Changes to a minibinder against a Muribaculaceae lysozyme

The target was a lysozyme from Muribaculaceae.

Target sequence: MNLTNEIRAKMMQWEGCRLKAYRCPAGVLTIGYGHTGPIVTEGMMITAPQAVALFNGDVDKFARSVEASLQGVTLKQKQFDALVSLAYNIGLGGLKKSTLYKKVKANPDDPTIRAEFMKHVNARVNGVLKPLPGLVKRRKAEADHYFSE

Starting binder: QRREATRRLREQYPMIRLQLEAAAEDGGVPEQNIEVLEEYIPVAEEGDPELAEALRDLVEAVRRAERAGADTEAEQKRILRRLIRLLEER

Predicted structure:
Amino acid sequence: MNLTNEIRAKMMQWEGCRLKAYRCPAGVLTIGYGHTGPIVTEGMMITAPQAVALFNGDVDKFARSVEASLQGVTLKQKQFDALVSLAYNIGLGGLKKSTLYKKVKANPDDPTIRAEFMKHVNARVNGVLKPLPGLVKRRKAEADHYFSE
Amino acid sequence: QRREATRRLREQYPMIRLQLEAAAEDGGVPEQNIEVLEEYIPVAEEGDPELAEALRDLVEAVRRAERAGADTEAEQKRILRRLIRLLEER
């Protein structure tokens, strides 16, 4: 199952983009929409179409991993989109440990899954775990996408 | 070469429109996405001057929010709706 362009565009809005290589807080060379692959070198510059291409390659590979972890579960397109978007942000391991994931595996149409998205809104700020307004907005949008048609 | 670069950027207009739609729903464009928008300005100037003007207006609104702490959300949404309409006409 391939991701829709609608969710790709939303993810690109949320992930943000740099067209010149930079070092993330962990010191890793990064470019585009968070790409850290072996092509990234100091001082590298890319175009907007190149950044989109790197993102599509990264997210498509990640989507295959999410799909494999949910093998045997029949998902609607929008359900798959939202799960990939969530997992891309919190990590596949984070998804697999979640109550959200357990509920999806049991019944992807369980309406209580909506509230499970809202449990993943925290990030560490100066060593303190806090809810971030940006994550709250993203989780709401991902839950809305999951339950749209 | 310039024609090809322009063509490649124009081929991205449907995806850029979707990103701008997402930005409008999200309450604006994050500062880190300005570089993407700025790449389209010179391309738009060569055939789409209204699009180029709207892109410059959007970039400036985002920069005012970041530089001066101004609340430009309503302004950004107006510019985003204009940009989305212009891109649909392409």
């Amino acid at each position: 199952m391939n991701l829709t362009n609608e969710i790709r565009a939303k993810m690109m809005q949320w992930e943000g983009c740099r067209l010149k290589a930079y070092r993330c807080p962990a010191g890793v060379l990064t470019i585009g929409y968070g790409h850290t692959g072996p092509i990234v070198t100091e001082g590298m510059m890319i175009t907007a179409p190149q950044a989109v291409a790197l993102f599509n390659g990264d997210v498509d590979k990640f989507a295959r991993s999410v799909e494999a972890s949910l093998q045997g579960v029949t998902l609607k397109q929008k359900q798959f989109d939202a799960l990939v978007s969530l997992a891309y942000n919190i990590g596949l391991g984070g998804l697999k440990k979640s109550t959200l994931y357990k509920k999806v595996k049991a019944n992807p149409d369980d309406p209580t899954i909506r509230a499970e998205f809202m449990k993943h809104v925290n990030a560490r700020v100066n060593g303190v775990l806090k809810p971030l307004p940006g994550l709250v907005k993203r989780r709401k949008a991902e839950a809305d996408h999951y339950f749209s048609e | 070469q310039r024609r090809e670069a322009t063509r490649r950027l124009r081929e991205q207009y449907p995806m850029i429109r979707l990103q701008l739609e997402a930005a409008a729903e999200d309450g604006g464009v994050p500062e880190q996405n300005i570089e993407v928008l700025e790449e389209y300005i010179p391309v738009a100037e060569e055939g789409d001057p209204e699009l180029a003007e709207a892109l410059r207006d959007l970039v400036e609104a985002v920069r005012r929010a970041e530089r001066a702490g101004a609340d430009t959300e309503a302004e950004q949404k107006r510019i985003l709706r204009r940009l989305i309409r212009l891109l649909e006409e392409r």

All structures and effects described here came from computational prediction rather than measurement, and real binding may differ.

The first round looked at Q19F, D26L and Y40F, and the prediction was reduced binding. In the binder's second helix, Q19 had hydrogen-bonded to target Y33, while D26 had bonded to target Q13 through its side chain and to K137 through its backbone. F19 shifted toward target Q13, and L26 lay against K10, Q13 and W14 without forming hydrogen bonds. F40, in the third helix, still touched target A48. Trading polar bonds for greasy contact probably hurt, and the starting sequence remained the working design.

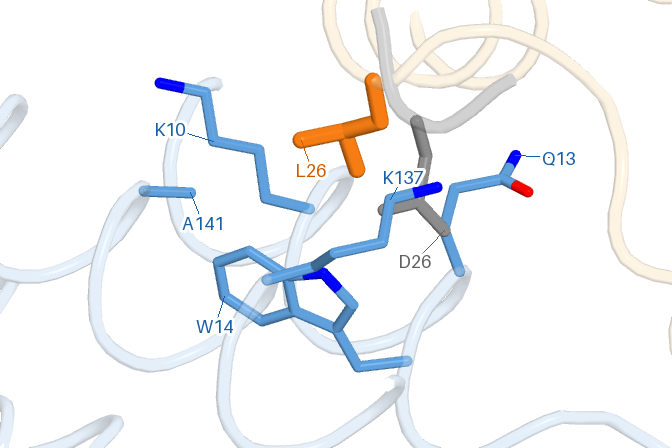
D26L beside target K10, Q13, W14 and K137, with the old side chain gray, the new one orange and target residues blue. These views use one predicted model apiece and draw its polar contacts as dashes; the description keeps to bonds found in a majority of the models.

Against the working design, D26L alone lost on predicted affinity. The leucine reached only target W14, giving up the aspartate's bonds to Q13 and K137, and binder G28 lost its backbone bond to Q13 too. A new salt bridge from binder E25 to target K10 did not compensate. This site appeared to need a hydrogen-bond acceptor, and D26 stayed.

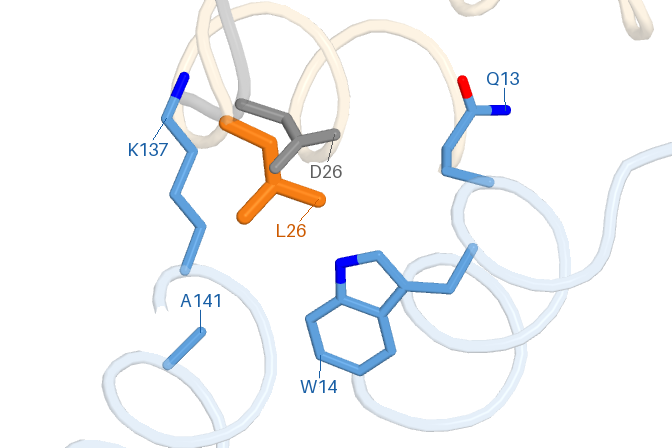
D26L with target Q13, W14 and K137.

For modelled binding, E35A in the third helix was beneficial, and it was kept. Alanine gave up the glutamate's hydrogen bond to the backbone of target L19 but still touched that residue, as binder V36 now did too. Binder E31 lost its salt bridge to target R18. These contacts did not readily explain the gain, although alanine does favor a helix.

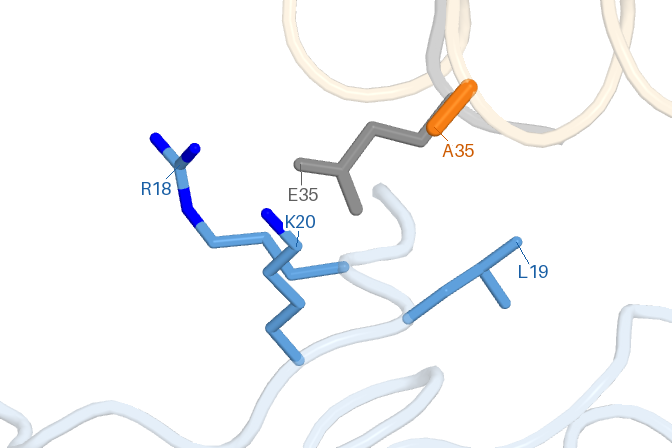
E35A with target R18, L19 and K20.

Next came M15D, P30R and E39M, with a prediction of sharply reduced binding. No reliable placement of the binder emerged, and the changes were dropped. Binder M15, in the second helix, had rested on target N5, A9 and M12, the loop residue P30 on Q13, and E39, in the third helix, on L19, T47 and A48. Putting a charge against the nonpolar A9 and M12 was a plausible cost, but it could not be separated from the other changes.

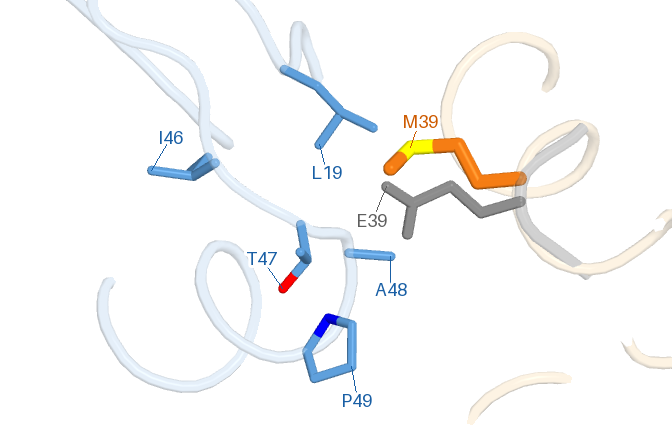
E39M laid onto the earlier design's pose, with target L19, T47 and A48.

The Y13F, A35E and R56K variant beat the working design on predicted affinity and replaced it. Binder Y13, in the loop after the first helix, had made no steady contact, whereas F13 settled against target A48 and P49, a nonpolar patch suited to a ring without a hydroxyl. E35 restored the bond to the target's L19 backbone, and position 56, in the fourth helix, stayed clear of the target. Binder D26 also gained a hydrogen bond to target W14 and a salt bridge to K137. F13 was an appealing explanation, though it was not tested alone.

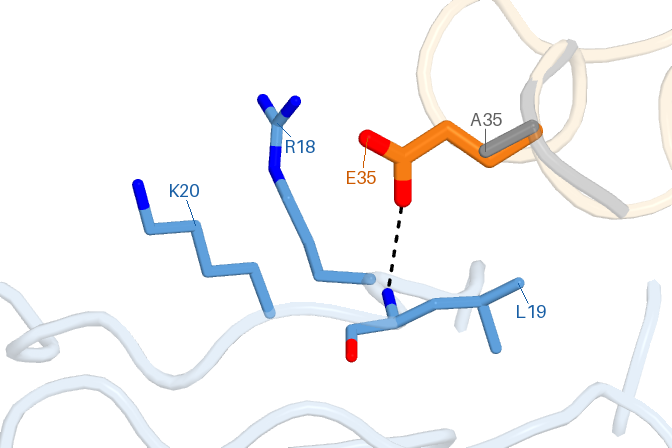
A35E with target R18, L19 and K20.

L87I was essentially neutral for computed binding. Neither leucine nor isoleucine at this position in the fifth helix made steady contact with the target, so the working design kept L87.

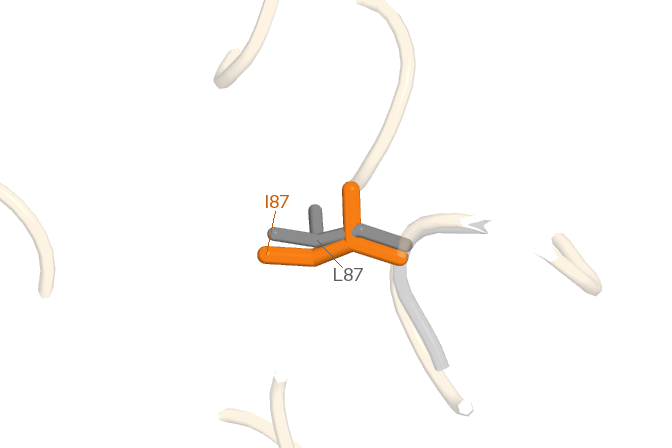
L87I, with no target residue close enough to be drawn.

The following round tried T6R, P30N and E31P, and the prediction was enhanced binding. In the loop between the second and third helices, P30 had simply leaned on target Q13. N30 kept that contact, bonded to Q13 through its own backbone, and hydrogen-bonded to the backbones of Q13 and W14. Unlike proline, asparagine offers donors in both main chain and side chain. Nearby, binder N33 gained a bond to the target's M12 backbone. Neither position 6, in the first helix, nor position 31 held steady contact before or after, though P31 may have stiffened the loop. All three were carried forward.

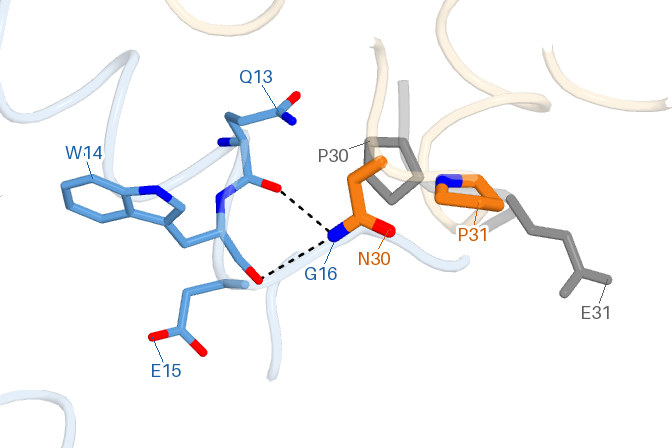
P30N and E31P with target Q13, W14, E15 and G16.

Compared with that working design, the D26F, N33F and E35A variant lost heavily on predicted affinity and was discarded. F26 lay against target W14 and K137 and kept the backbone bond to K137, but lacked the aspartate's side-chain bonds and salt bridge. Binder N33 had bonded to the backbones of target M12 and C17, whereas F33 merely touched target Y33. A35 again shed the bond to target L19. Since E35A had helped earlier, the aromatic replacements were the likelier cause.

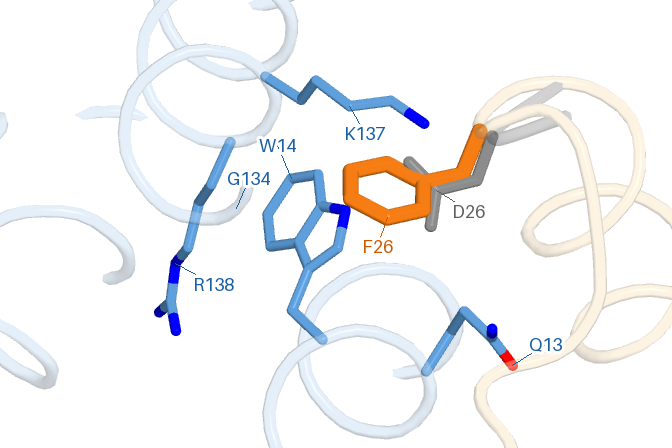
D26F with target Q13, W14 and K137.

For expected binding, Q12Y, F13Y and L18I together were strongly detrimental, and none was kept. Y12, in the first helix, made fuller contact with target P49, and I18, in the second, added target A9 to the leucine's contact with N5. However, Y13 lost the phenylalanine's hold on A48 and P49, and binder M15 slid from target N5, A9 and M12 toward V52. Disturbing both nonpolar anchors probably outweighed the additions.

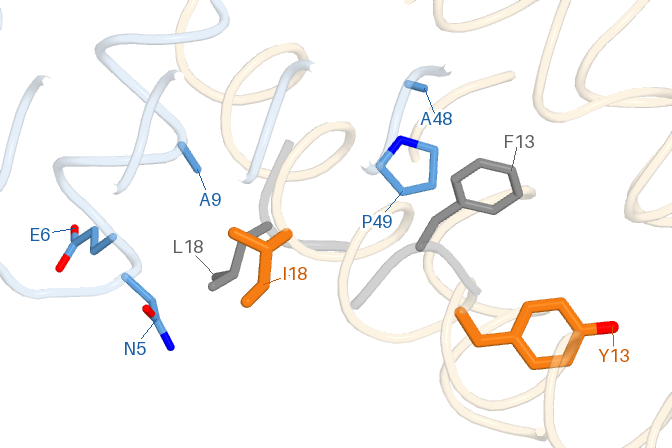
L18I and F13Y with target N5, A9, A48 and P49.

With L18I, E25D and E35K, the prediction was little change in binding, and the working design stood. I18 spread across target N5, E6 and A9. The shorter D25, in the second helix, lost the salt bridge to target K10, and K35 touched target L19 without bonding to its backbone. Either those polar links mattered little or the extra packing offset their loss.

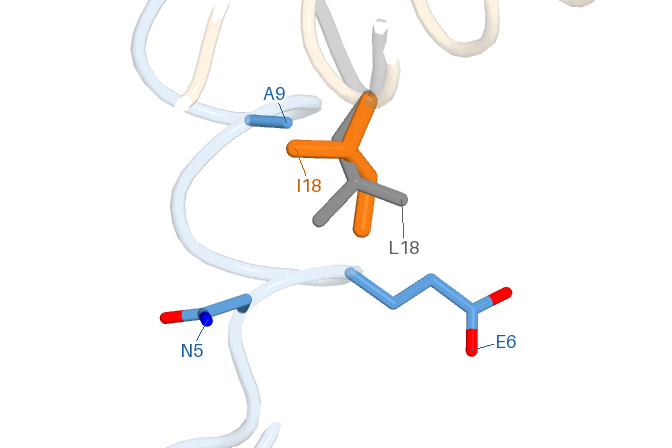
L18I with target N5, E6 and A9.

The L18Q, A23G and E25P variant fell far behind the working design in predicted affinity, with no trustworthy bound arrangement, and was set aside. Binder L18 had touched target N5, A23 had grazed Q13, and E25 had paired with K10. All lay in the second helix, which flexible glycine and proline, lacking a backbone NH, could well have destabilized.

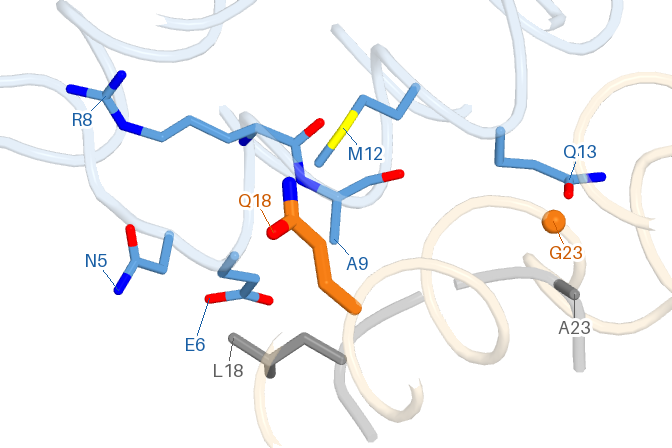
L18Q and A23G laid onto the earlier design's pose, with target N5, A9 and Q13.

For modelled binding, the combination of Q19F, D26S and N33V was very harmful and was rejected. F19 again lost the hydrogen bond to target Y33 and moved toward Q13. S26 only brushed target W14 and K137, while V33 kept contact with G16 but lost the bonds to the M12 and C17 backbones. Binder F13 also left target A48 and P49. Serine's failure to replace the aspartate's bonds suggested that position 26 needed reach or charge as well as polarity.

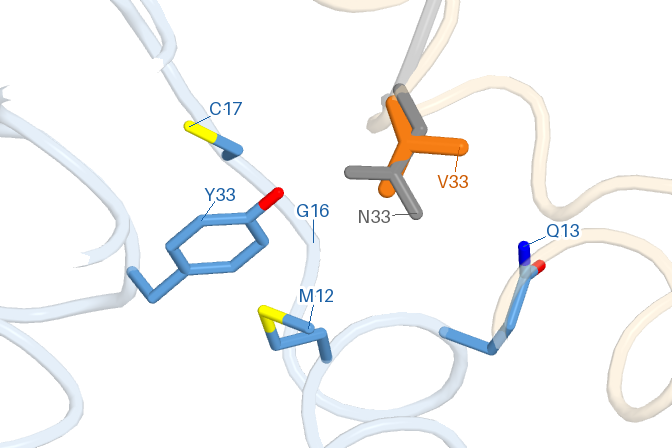
N33V with target M12, G16 and C17.

Another round combined F13H, V36L and E39K, and binding was predicted to drop steeply. The more polar H13 left target A48 and P49 and only grazed Y33. In the third helix, the larger L36 kept target A48 but exchanged C17 for L19. K39 retained only target L19, losing T47, A48 and the glutamate's bond to the A48 backbone. The binder seemed to have loosened its grip around A48, and the changes were not kept.

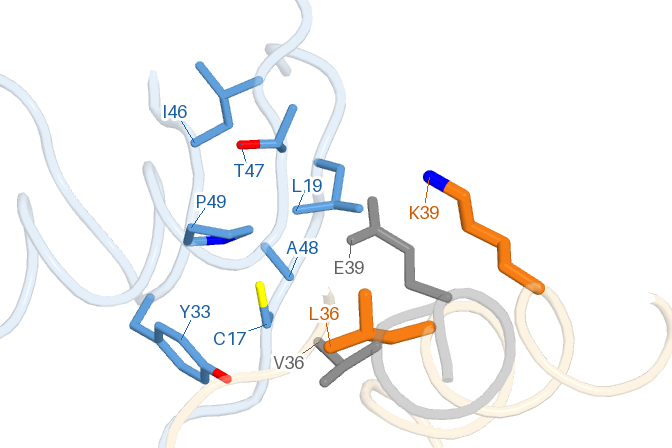
V36L and E39K with target C17, L19, T47 and A48.

Set against the working design, F13G, A22L and N33E lost badly on predicted affinity and were abandoned. No dependable complex was modelled, leaving only the old contacts to reason from. Glycine removed the ring that met target A48 and P49. Leucine may have crowded the spot where binder A22, in the second helix, faced target A9 and K10. Glutamate, unlike N33, could not donate side-chain hydrogen bonds to the target's backbone.

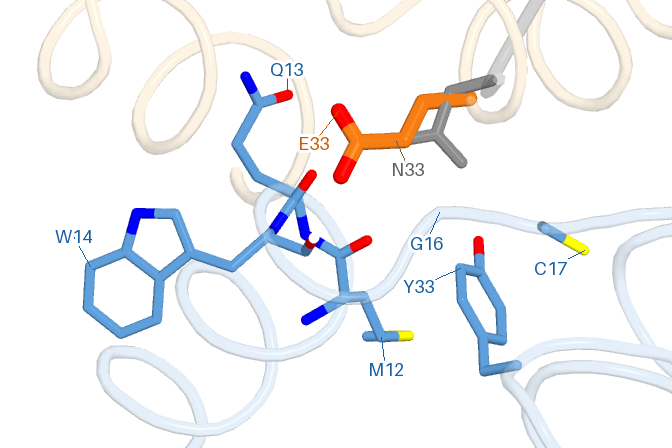
N33E laid onto the earlier design's pose, with target M12, G16 and C17.

E39H on its own was detrimental to computed binding. Histidine still touched target L19 and A48 but lost T47 and the hydrogen bond to the A48 backbone, and binder V36 also came away from A48. A flexible carboxylate was probably better placed than a ring to accept that bond, so E39 stayed.

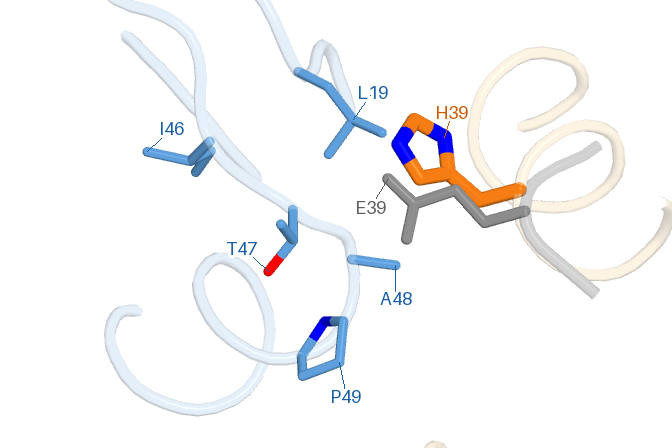
E39H with target L19, T47 and A48.

For F13W, Q19R and E25K, the prediction was much weaker binding, and the working design was unchanged. R19 preserved the glutamine's contacts with target A9 and M12 and its bond to Y33. The bulkier W13, however, found no steady contact, and K25 put a positive charge beside target K10 in place of a salt bridge. Binder D26 also lost its salt bridge to target K137. The lost ring contact and the repulsion were both plausible causes.

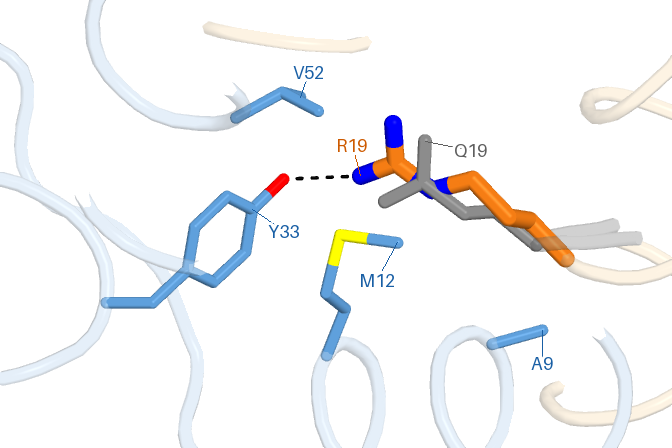
Q19R with target A9, M12 and Y33.

The N30V, E35W and E39V variant trailed the working design by a wide margin in predicted affinity, gave no credible binding geometry, and was dropped. The original side chains had bonded to the target's backbone, N30 at Q13 and W14, E35 at L19, and E39 at A48. None of the replacements could accept a side-chain hydrogen bond, and valine could not donate one, which may explain the loss.

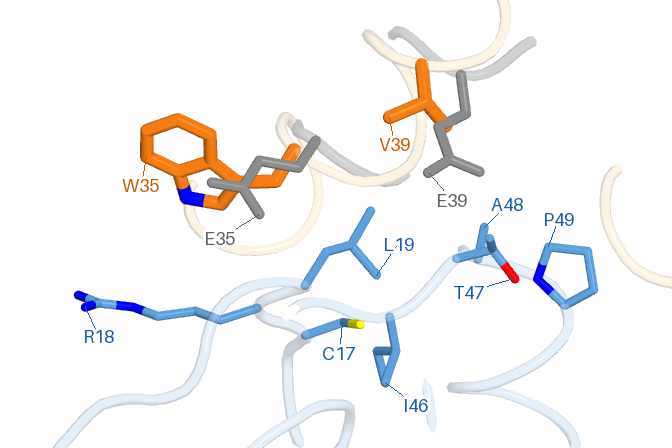
E35W and E39V laid onto the earlier design's pose, with target L19, T47 and A48.

The best design overall carried T6R, Y13F, P30N, E31P and R56K. It had a confidently modelled interface and was predicted to bind far better than the start.

Final binder: QRREARRRLREQFPMIRLQLEAAAEDGGVNPQNIEVLEEYIPVAEEGDPELAEALKDLVEAVRRAERAGADTEAEQKRILRRLIRLLEER

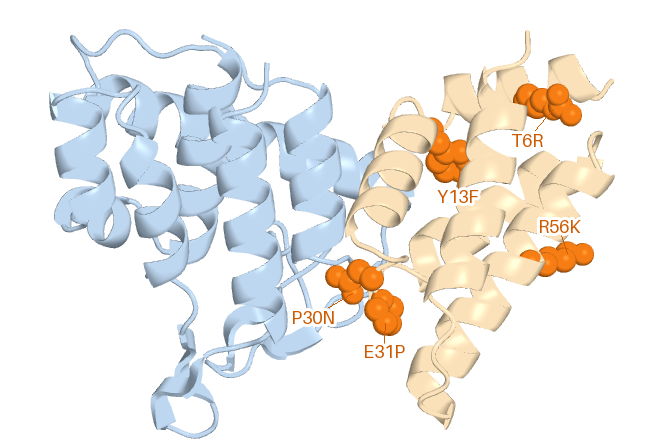
The whole final complex, with the target pale blue, the binder pale orange and side chains that differ from the start as orange spheres.

The predictions favored a binder that combined compact nonpolar contacts with well-placed hydrogen bonds, many to the target's backbone. The clearest preferences, from single changes, were for binder D26, facing target Q13, W14 and K137, and binder E39, bonding to the A48 backbone. Combined changes also supported asparagines at binder positions 30 and 33, along the target's backbone from M12 to C17, and a hydrogen-bonding side chain at 19, facing target Y33.

For packing, the favored design placed F13 on target A48 and P49, where tyrosine, histidine and tryptophan all failed to settle. It held M15 against target A9 and M12, the small A22 against A9 and K10, and V36 against C17 and A48. Binder positions 18, 35 and 87 appeared more forgiving. The predictions argued against hydrophobic replacements for the polar anchors and, less firmly, against a charge at binder position 15, a positive residue beside target K10, and glycine or proline within the second helix.